# Antibody variants against the J domain of diphthamide biosynthesis protein 4

The target was the J domain of diphthamide biosynthesis protein 4 from *Yarrowia lipolytica*. The site comprised a helical face and an adjoining loop.

Target sequence: NHYTILGLSEPPHVPELTSADLKTAYKQALLKNHPDKLQEREAYTGSVQITAITTAYACLSNSKLKKEYDLSL

Starting antibody Fv: VH: QVQLVQSGAEVKKPGASVKVSCKASGYTFTDYYMHWVRQAPGQGLEWMGYIYPNSGRTSYHQNFKDRVTMTRDTSISTAYMELSRLRSDDTAVYYCARDKYPYGDIGFMDIWGQGTTVTVSS VL: DIVMSQSPSSLSASVGDRVTITCKSSQSGILSSALALLIAWYQQKPGKSPKLLIYWGDERESGVPDRFSGSGSGTDFTLTISSLQPEDFATYYCQQTWTGITFGQGTKLEIK

In silico complex, binder last:
Amino acid sequence: NHYTILGLSEPPHVPELTSADLKTAYKQALLKNHPDKLQEREAYTGSVQITAITTAYACLSNSKLKKEYDLSL
Amino acid sequence: QVQLVQSGAEVKKPGASVKVSCKASGYTFTDYYMHWVRQAPGQGLEWMGYIYPNSGRTSYHQNFKDRVTMTRDTSISTAYMELSRLRSDDTAVYYCARDKYPYGDIGFMDIWGQGTTVTVSS
Amino acid sequence: DIVMSQSPSSLSASVGDRVTITCKSSQSGILSSALALLIAWYQQKPGKSPKLLIYWGDERESGVPDRFSGSGSGTDFTLTISSLQPEDFATYYCQQTWTGITFGQGTKLEIK
Repeated sequence: NHYTILGLSEPPHVPELTSADLKTAYKQALLKNHPDKLQEREAYTGSVQITAITTAYACLSNSKLKKEYDLSL
Repeated sequence: QVQLVQSGAEVKKPGASVKVSCKASGYTFTDYYMHWVRQAPGQGLEWMGYIYPNSGRTSYHQNFKDRVTMTRDTSISTAYMELSRLRSDDTAVYYCARDKYPYGDIGFMDIWGQGTTVTVSS
Repeated sequence: DIVMSQSPSSLSASVGDRVTITCKSSQSGILSSALALLIAWYQQKPGKSPKLLIYWGDERESGVPDRFSGSGSGTDFTLTISSLQPEDFATYYCQQTWTGITFGQGTKLEIK
């Protein structure tokens, strides 16, 4: 899910998640998920993995989308 | 201390090829993606593609993929960009630029070569 | 390709002025918030290579004076120079790195 993609704890075990914490998690996820650390990826195809990371951030950084997402968990 | 030094200016005729070199020093060449960006006279910056020197893997912008080849020689820490079937609108300054972060193509370019002027004229 | 549209194309300002340069992306919708962190700004002086000023949307590169700041969200991104200095005359480019890499067309800043 979006939380685990960003390396964050899932609700209800998440402490108050600040915008700064979320940005830090996003940057770290982008830095860690490049082709030369992913054994299954011989070429950089970033759109699959990077898209999952950026979708997770776009959802969790929007208060309306995050609220709807958390209710679906 | 970290430096990218490019080969000298080139004058070419339409239909020819040009190969520009970019020698890296002061850092671990194989760990960082290398981008190539060009700038036509009086114009903006145009990204051409990148190479990861460790593996040799490349990604090219669609506008160049039929004519560009990016390579490297890890033994001399040097990247190369070759552009074939040159046209007059390929006249530009060609830059190599290092990705800021190792092991990934985030795309922020913190170190740039001095540029290589390529002039294509009949 | 994501198109990055800069405005203005050129501007003239006095030393000490506050200057704002805007870059607007063609990427819209939910994913545009993720794009905000994948924006960089570059400075290029005549005859010189571009120099990275701002990355991750709002972080200054080492050695860049604190009068330079980046901000923005959605599709609108700004570079602000809070007190213009004589050495700031240059052309400025925004850059996205969300999908591929594209640069804005540039903004030429002249100081009077």

All structures were computed, and every effect on binding is a prediction drawn from them, not a measurement. Heavy and light chain residues carry the prefixes H: and L:, target residues carry none, and numbering is sequential along each chain.

At the start, the light chain lay across the helices, meeting K23, Y26, K27, L30, L31, T54, Y57 and L65. The heavy chain reached L31 and the loop residues D36 and K37.

## The loop around H34 and D36

In round 1, H:Y33N + H:S55P + H:Y103W was predicted to be tolerated. H:N33 lost the tyrosine's hydrogen bond to D36, H:P55 grazed Q39, and H:W103 left K37 for faint contact with L31 and H34. Neither lost interaction appeared essential, but with no gain, the starting Fv remained the working design.

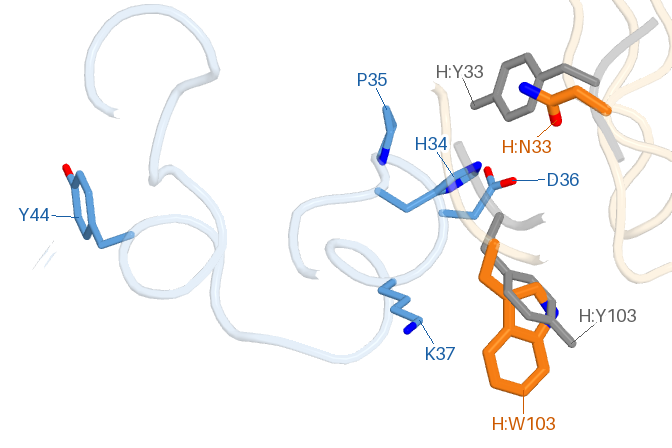
H:Y103W and H:Y33N near H34, P35, D36, K37 and Y44, with old side chains gray, new ones orange and target residues blue. The close-ups each come from a single predicted structure, whose polar contacts are dashed; a bond that most other predictions lack is treated as absent in the text.

Round 2 tried H:Y50D + H:D105V, and predicted affinity was about unchanged. Neither residue at H:50 engaged the target steadily. In CDR-H3, H:V105 gained a backbone hydrogen bond to H34, where the aspartate had no lasting contact. The pair was set aside.

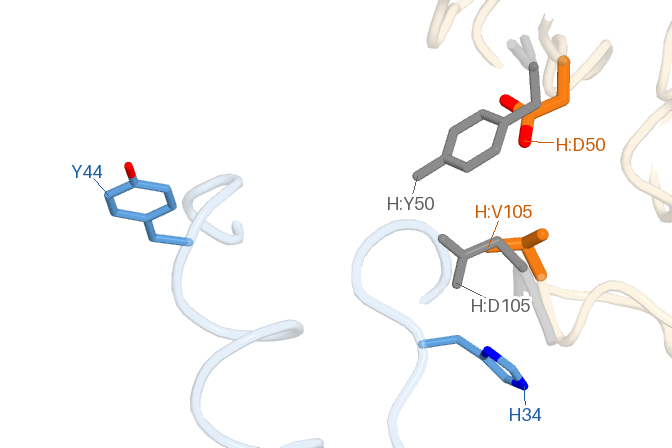
H:D105V and H:Y50D with target H34 and Y44.

H:G104S + H:D105P + L:W98L, in round 3, was predicted to be advantageous. H:P105 now rested against H34, and H:S104 brushed L30 and L31 as well as H34. In CDR-L3, leucine kept the tryptophan's contact with T54. Proline may have stiffened CDR-H3 in a useful shape, though no edit was isolated. All three entered the working design.

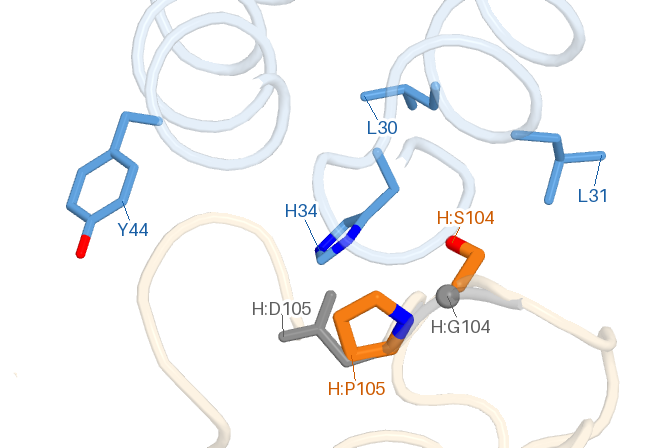
H:D105P and H:G104S beside target L30, L31, H34 and Y44.

Round 4, H:Y52N + H:P105D + L:S33A, left predicted affinity similar and was not kept. H:N52 replaced ring packing on D36 with a hydrogen bond, and H:D105 added hydrogen bonding to H34. L:A33, lacking a hydroxyl, gave up the bond to S61 and leaned on A58, while L:A34 lost its backbone bond to Y26. Gains and losses may have cancelled.

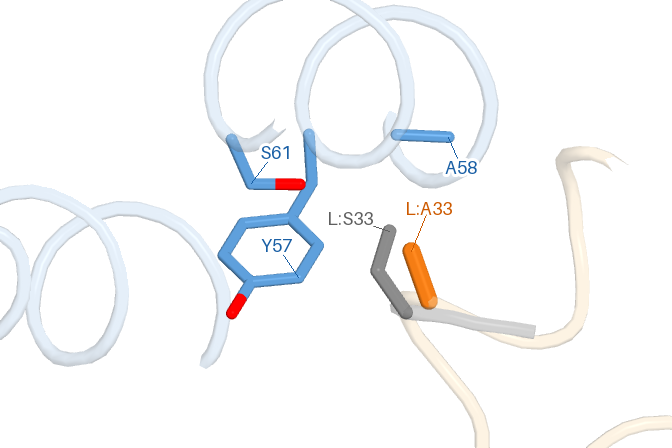
L:S33A beside target Y57, A58 and S61.

## The edges at L65 and K37

The single CDR-L1 edit of round 5, L:I30L, was predicted to be tolerated. Isoleucine had touched A58 and L65, whereas leucine, equally large but differently branched, reached only A58. The L65 contact seemed dispensable here, and the working design stood.

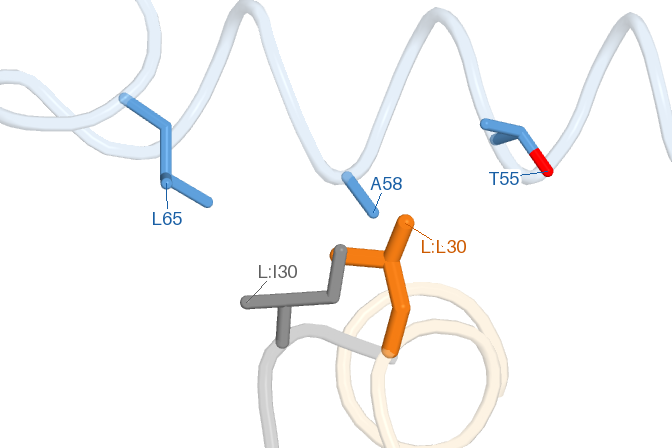
L:I30L with target T55, A58 and L65.

With H:Y103Q + L:L38F in round 6, predicted affinity was lower, and the pair was dropped. Glutamine only skimmed K37, where tyrosine had packed. L:F38 added Y26 to its L30 contact, but the bonds from L:S33 to S61 and L:A34 to Y26 vanished, as did L:W56 packing on L31. The larger ring may have nudged CDR-L1 aside, although either edit could have been responsible.

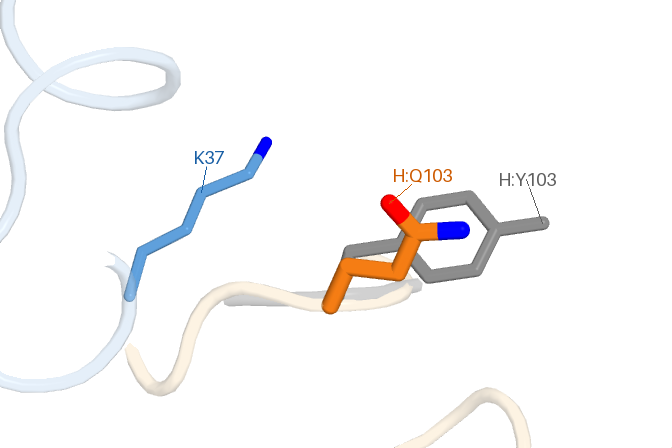
H:Y103Q near target K37, with the old binder laid onto the new pose.

Round 7 made L:I30P, which was expected to give a stronger binder. Proline kept the contact with L65 and lost that with A58, so contacts alone did not explain the gain. Its ring restricts the backbone and may have preorganized CDR-L1. The edit was carried forward.

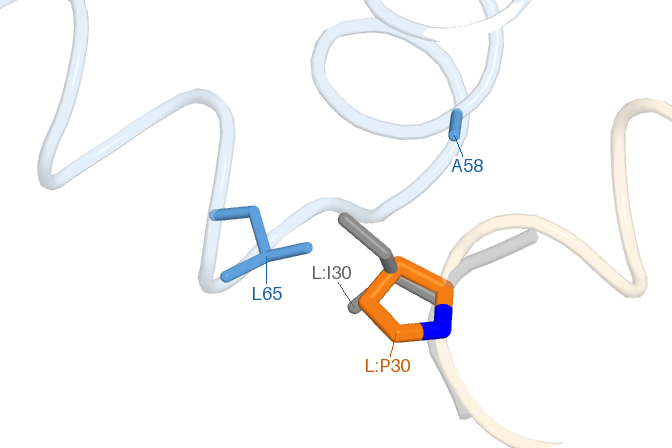
L:I30P beside target A58 and L65.

In round 8, H:S55Y + H:Y103N was predicted to be tolerated. H:Y55 reached D36, which serine had not, while the shorter H:N103 left K37 and just grazed H34. One loop contact was exchanged for another, and neither edit was retained.

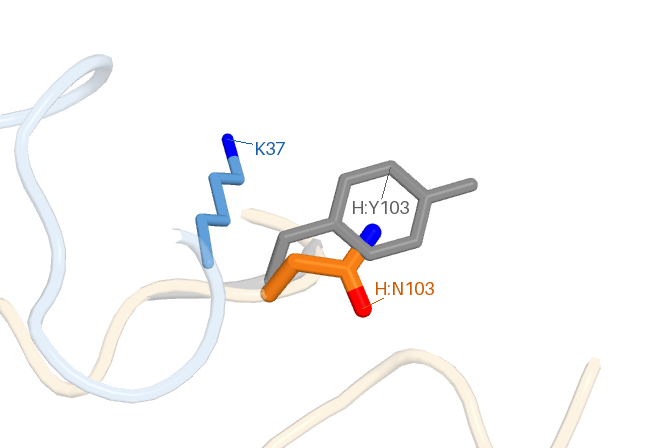
H:Y103N with target K37.

## The helical face around Y26 and Y57

Round 9 combined H:Y33G + H:Y101R + L:L37R and was predicted to be severely damaging. No reliable pose emerged, so the new contacts could not be read. Previously H:Y33 had lain against D36, H:Y101 against L31, and L:L37 among K23, Y26 and Y57. Removing a ring and putting charges at nonpolar contacts, one beside a lysine, plausibly disrupted the fit. The variant was discarded.

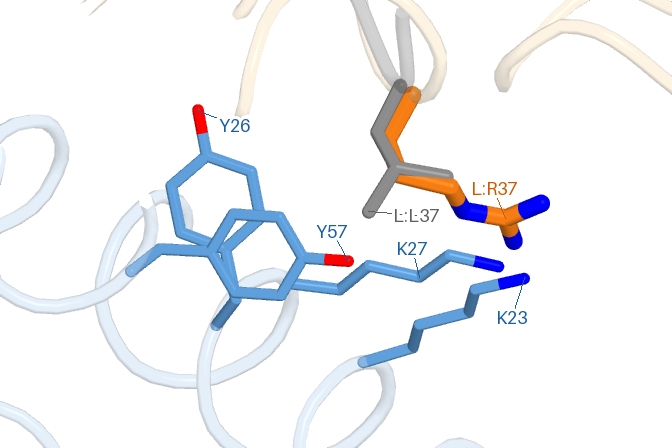
L:L37R among target K23, Y26, K27 and Y57, with the variant laid onto the earlier design's pose.

For H:I106L + L:L31V + L:L37V in round 10, predicted affinity held roughly level. H:106 switched from L30 to L31, and L:V31 left T54, only brushing A58. L:V37 kept the leucine's partners and added K27, while L:D58 gained a salt bridge to K23. These aliphatic exchanges seemed to preserve the surface's character, but were not adopted.

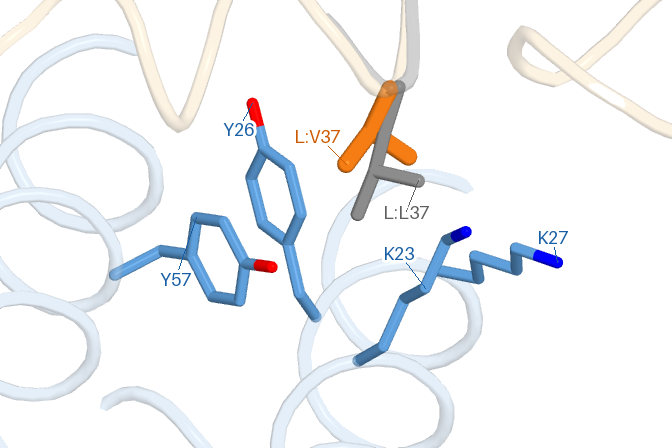
L:L37V among target K23, Y26, K27 and Y57.

The round 11 variant, H:P105T + L:S33V + L:W56Q, was expected to be a much weaker binder and was dropped. It could not be placed on the target with confidence. The edits removed the proline against H34, the hydroxyl bonded to S61, and the CDR-L2 indole spanning K27, L30 and L31. Losing that broad ring was a plausible cause, though inseparable from the others.

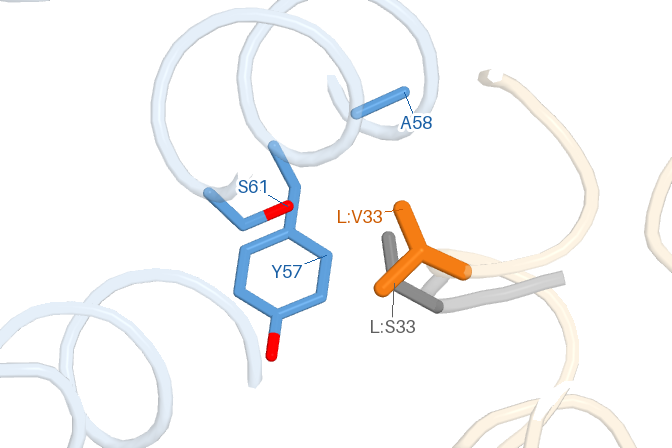
L:S33V with target Y57, A58 and S61.

Round 12 tested L:A34Y alone, and predicted affinity was far lower. Alanine had sat against T54 with its backbone hydrogen-bonded to Y26. Tyrosine touched T54, Y57 and A58, but the pose shifted and that bond disappeared. L:P30 also parted from L65, L:S33 from S61, and L:L37 from Y57. The ring apparently needed more room than this position offered, and alanine stayed.

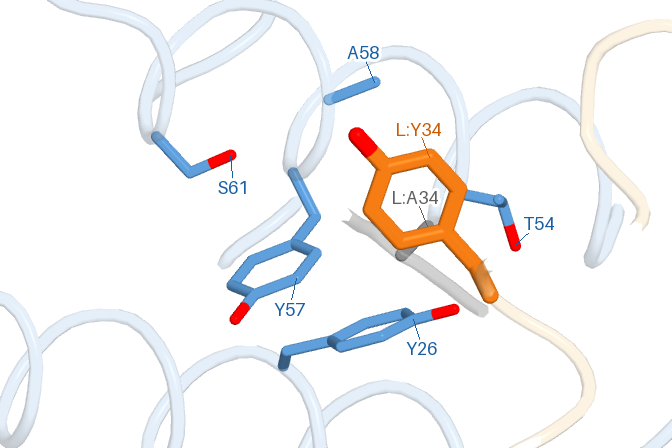
L:A34Y with target Y26, T54, Y57, A58 and S61.

L:A34F, in round 13, was predicted to be highly damaging and was rejected. Phenylalanine met Y26, T54 and Y57 in a displaced pose, without the backbone bond to Y26 or the neighboring contacts with S61 and L65. A new salt bridge from H:R57 to E40 did not compensate. Since phenylalanine lacks tyrosine's hydroxyl, bulk was the likely shared problem.

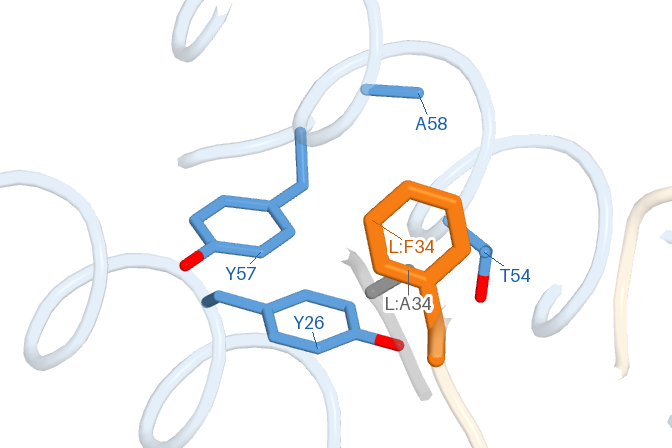
L:A34F with target Y26, T54, Y57 and A58.

Round 14 paired H:P105S + L:A34V and was expected to yield a weaker binder. H:S105 lost the proline's contact with H34. Valine touched T54, Y57 and A58, but CDR-L1 again lost its bonds to Y26 and S61. Even a small branched side chain may have crowded L:34, although the heavy chain edit could have contributed. Neither was kept.

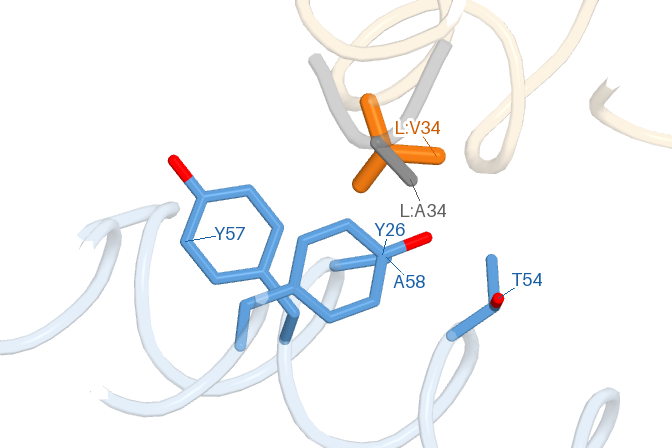
L:A34V with target Y26, T54, Y57 and A58.

After H:Y103G + L:L37D + L:L98S in round 15, predicted affinity was much lower. L:D37 formed a salt bridge with K23 but no longer reached Y57. Glycine abandoned K37, L:S98 only skimmed I50 and T54, and the S61 and L65 contacts went too. The new charge pair probably could not repay so much lost packing, and the working design stood.

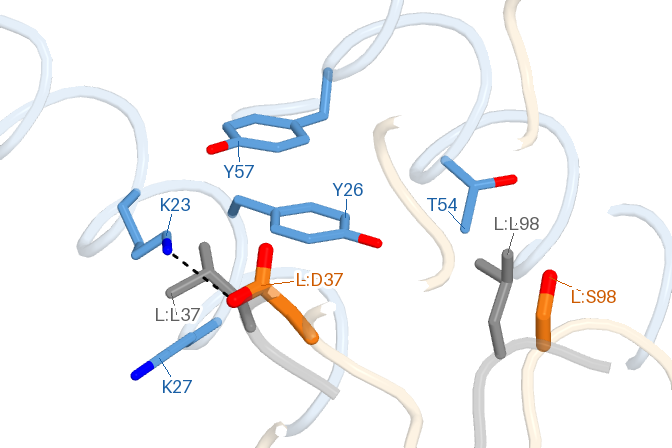
L:L37D and L:L98S with target K23, Y26, K27, T54 and Y57.

## Polar contacts at S61, K27 and D36

Round 16 introduced H:Y103F + L:S33N, and predicted affinity was higher. The ring at H:103 moved from K37 to H34. Asparagine preserved the hydrogen bond to S61, and L:P30 gained contact with A58. Either better ring placement or a snugger CDR-L1 could have helped. Both edits joined the working design.

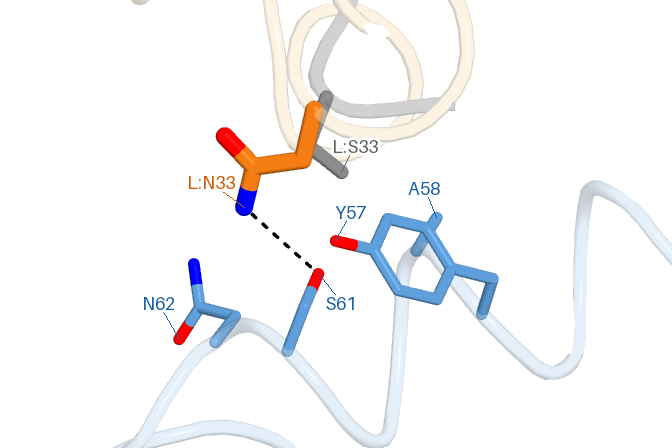
L:S33N beside target Y57, A58, S61 and N62.

L:N33V + L:L38Q, in round 17, was predicted to be damaging. Valine, whose side chain cannot hydrogen-bond, exchanged S61 for packing on Y57. L:Q38 left the nonpolar L30 and bonded to Y26. Further away, H:Y52 lost D36 and H:F103 lost H34, suggesting that the disturbance spread to the heavy chain. The pair was set aside.

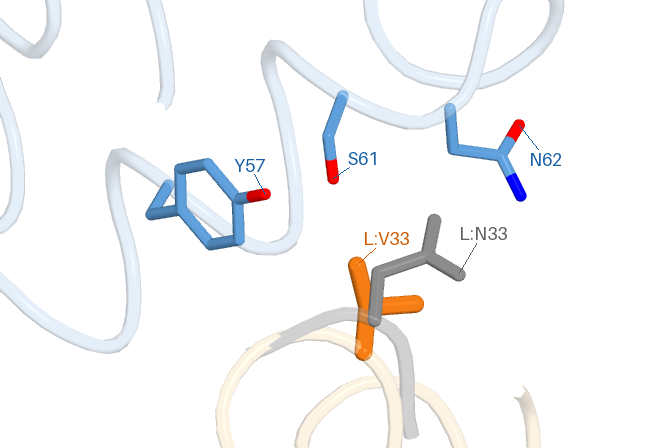
L:N33V beside target Y57, S61 and N62.

In round 18, H:R57K + L:L31D + L:E59T was expected to make a far weaker binder and was not kept. Lysine preserved the salt bridge to D36, but L:D31 lost the leucine's packing on T54 and A58, and L:T59 lost the salt bridge to K27. Heavy chain aromatics also lost contacts with D36 and H34. The light chain edits seemed the likelier causes, though neither was tested alone.

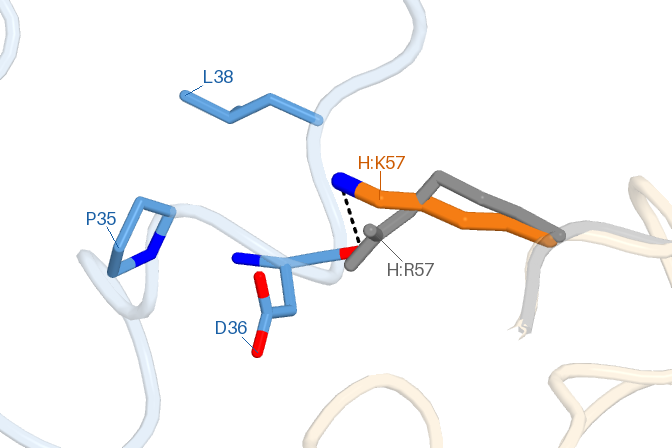
H:R57K near target P35, D36 and L38, with the old binder laid onto the new pose.

## The whole interface

The best design was that of round 16, carrying H:Y103F + H:G104S + H:D105P + L:I30P + L:S33N + L:W98L. Its predicted affinity was far higher than that of the start, and its interface was modeled with moderate confidence.

Final sequence: VH: QVQLVQSGAEVKKPGASVKVSCKASGYTFTDYYMHWVRQAPGQGLEWMGYIYPNSGRTSYHQNFKDRVTMTRDTSISTAYMELSRLRSDDTAVYYCARDKYPFSPIGFMDIWGQGTTVTVSS VL: DIVMSQSPSSLSASVGDRVTITCKSSQSGPLSNALALLIAWYQQKPGKSPKLLIYWGDERESGVPDRFSGSGSGTDFTLTISSLQPEDFATYYCQQTLTGITFGQGTKLEIK

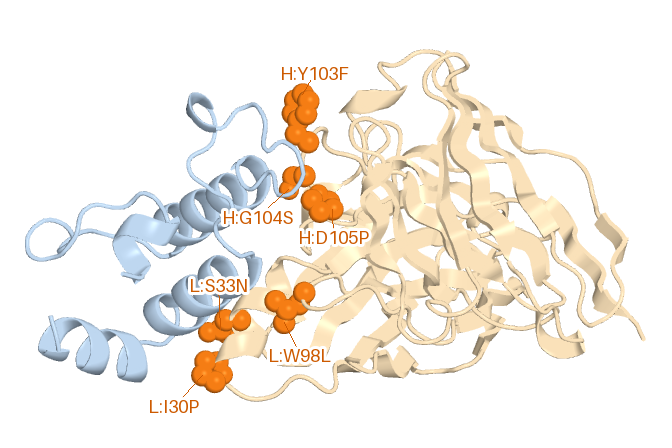
The final complex, with the target pale blue, the binder pale orange and side chains that differ from the start as orange spheres.

On the helices, the predictions favored a closely fitted CDR-L1. Single edits supported proline at L:30 and alanine over aromatic rings at L:34. Combined edits suggested a hydrogen-bonding side chain at L:33 for S61, although alanine was tolerated in one variant, and aliphatic residues at L:31, L:37 and L:38. The best design also kept L:W56 across K27, L30 and L31, L:E59 paired with K27, and L:L98 on T54.

At the target loop, the predictions favored H:F103 against H34, H:S104 bonded to the backbone of L30 and N33, and H:P105 on P35, flanked by H:Y101 and H:I106 on the target's leucines. H:Y33, H:Y52 and the positive H:R57 surrounded D36, where some substitution was tolerated.

The clearest thing to avoid was bulk at L:34. Variants that put charge at L:31 or L:37, put valine at L:33, or replaced L:L38, L:W56 or L:E59 also had lower predicted affinity, always alongside other edits. Overall, the predictions favored preserving the close fit of CDR-L1 over adding contacts that displaced it.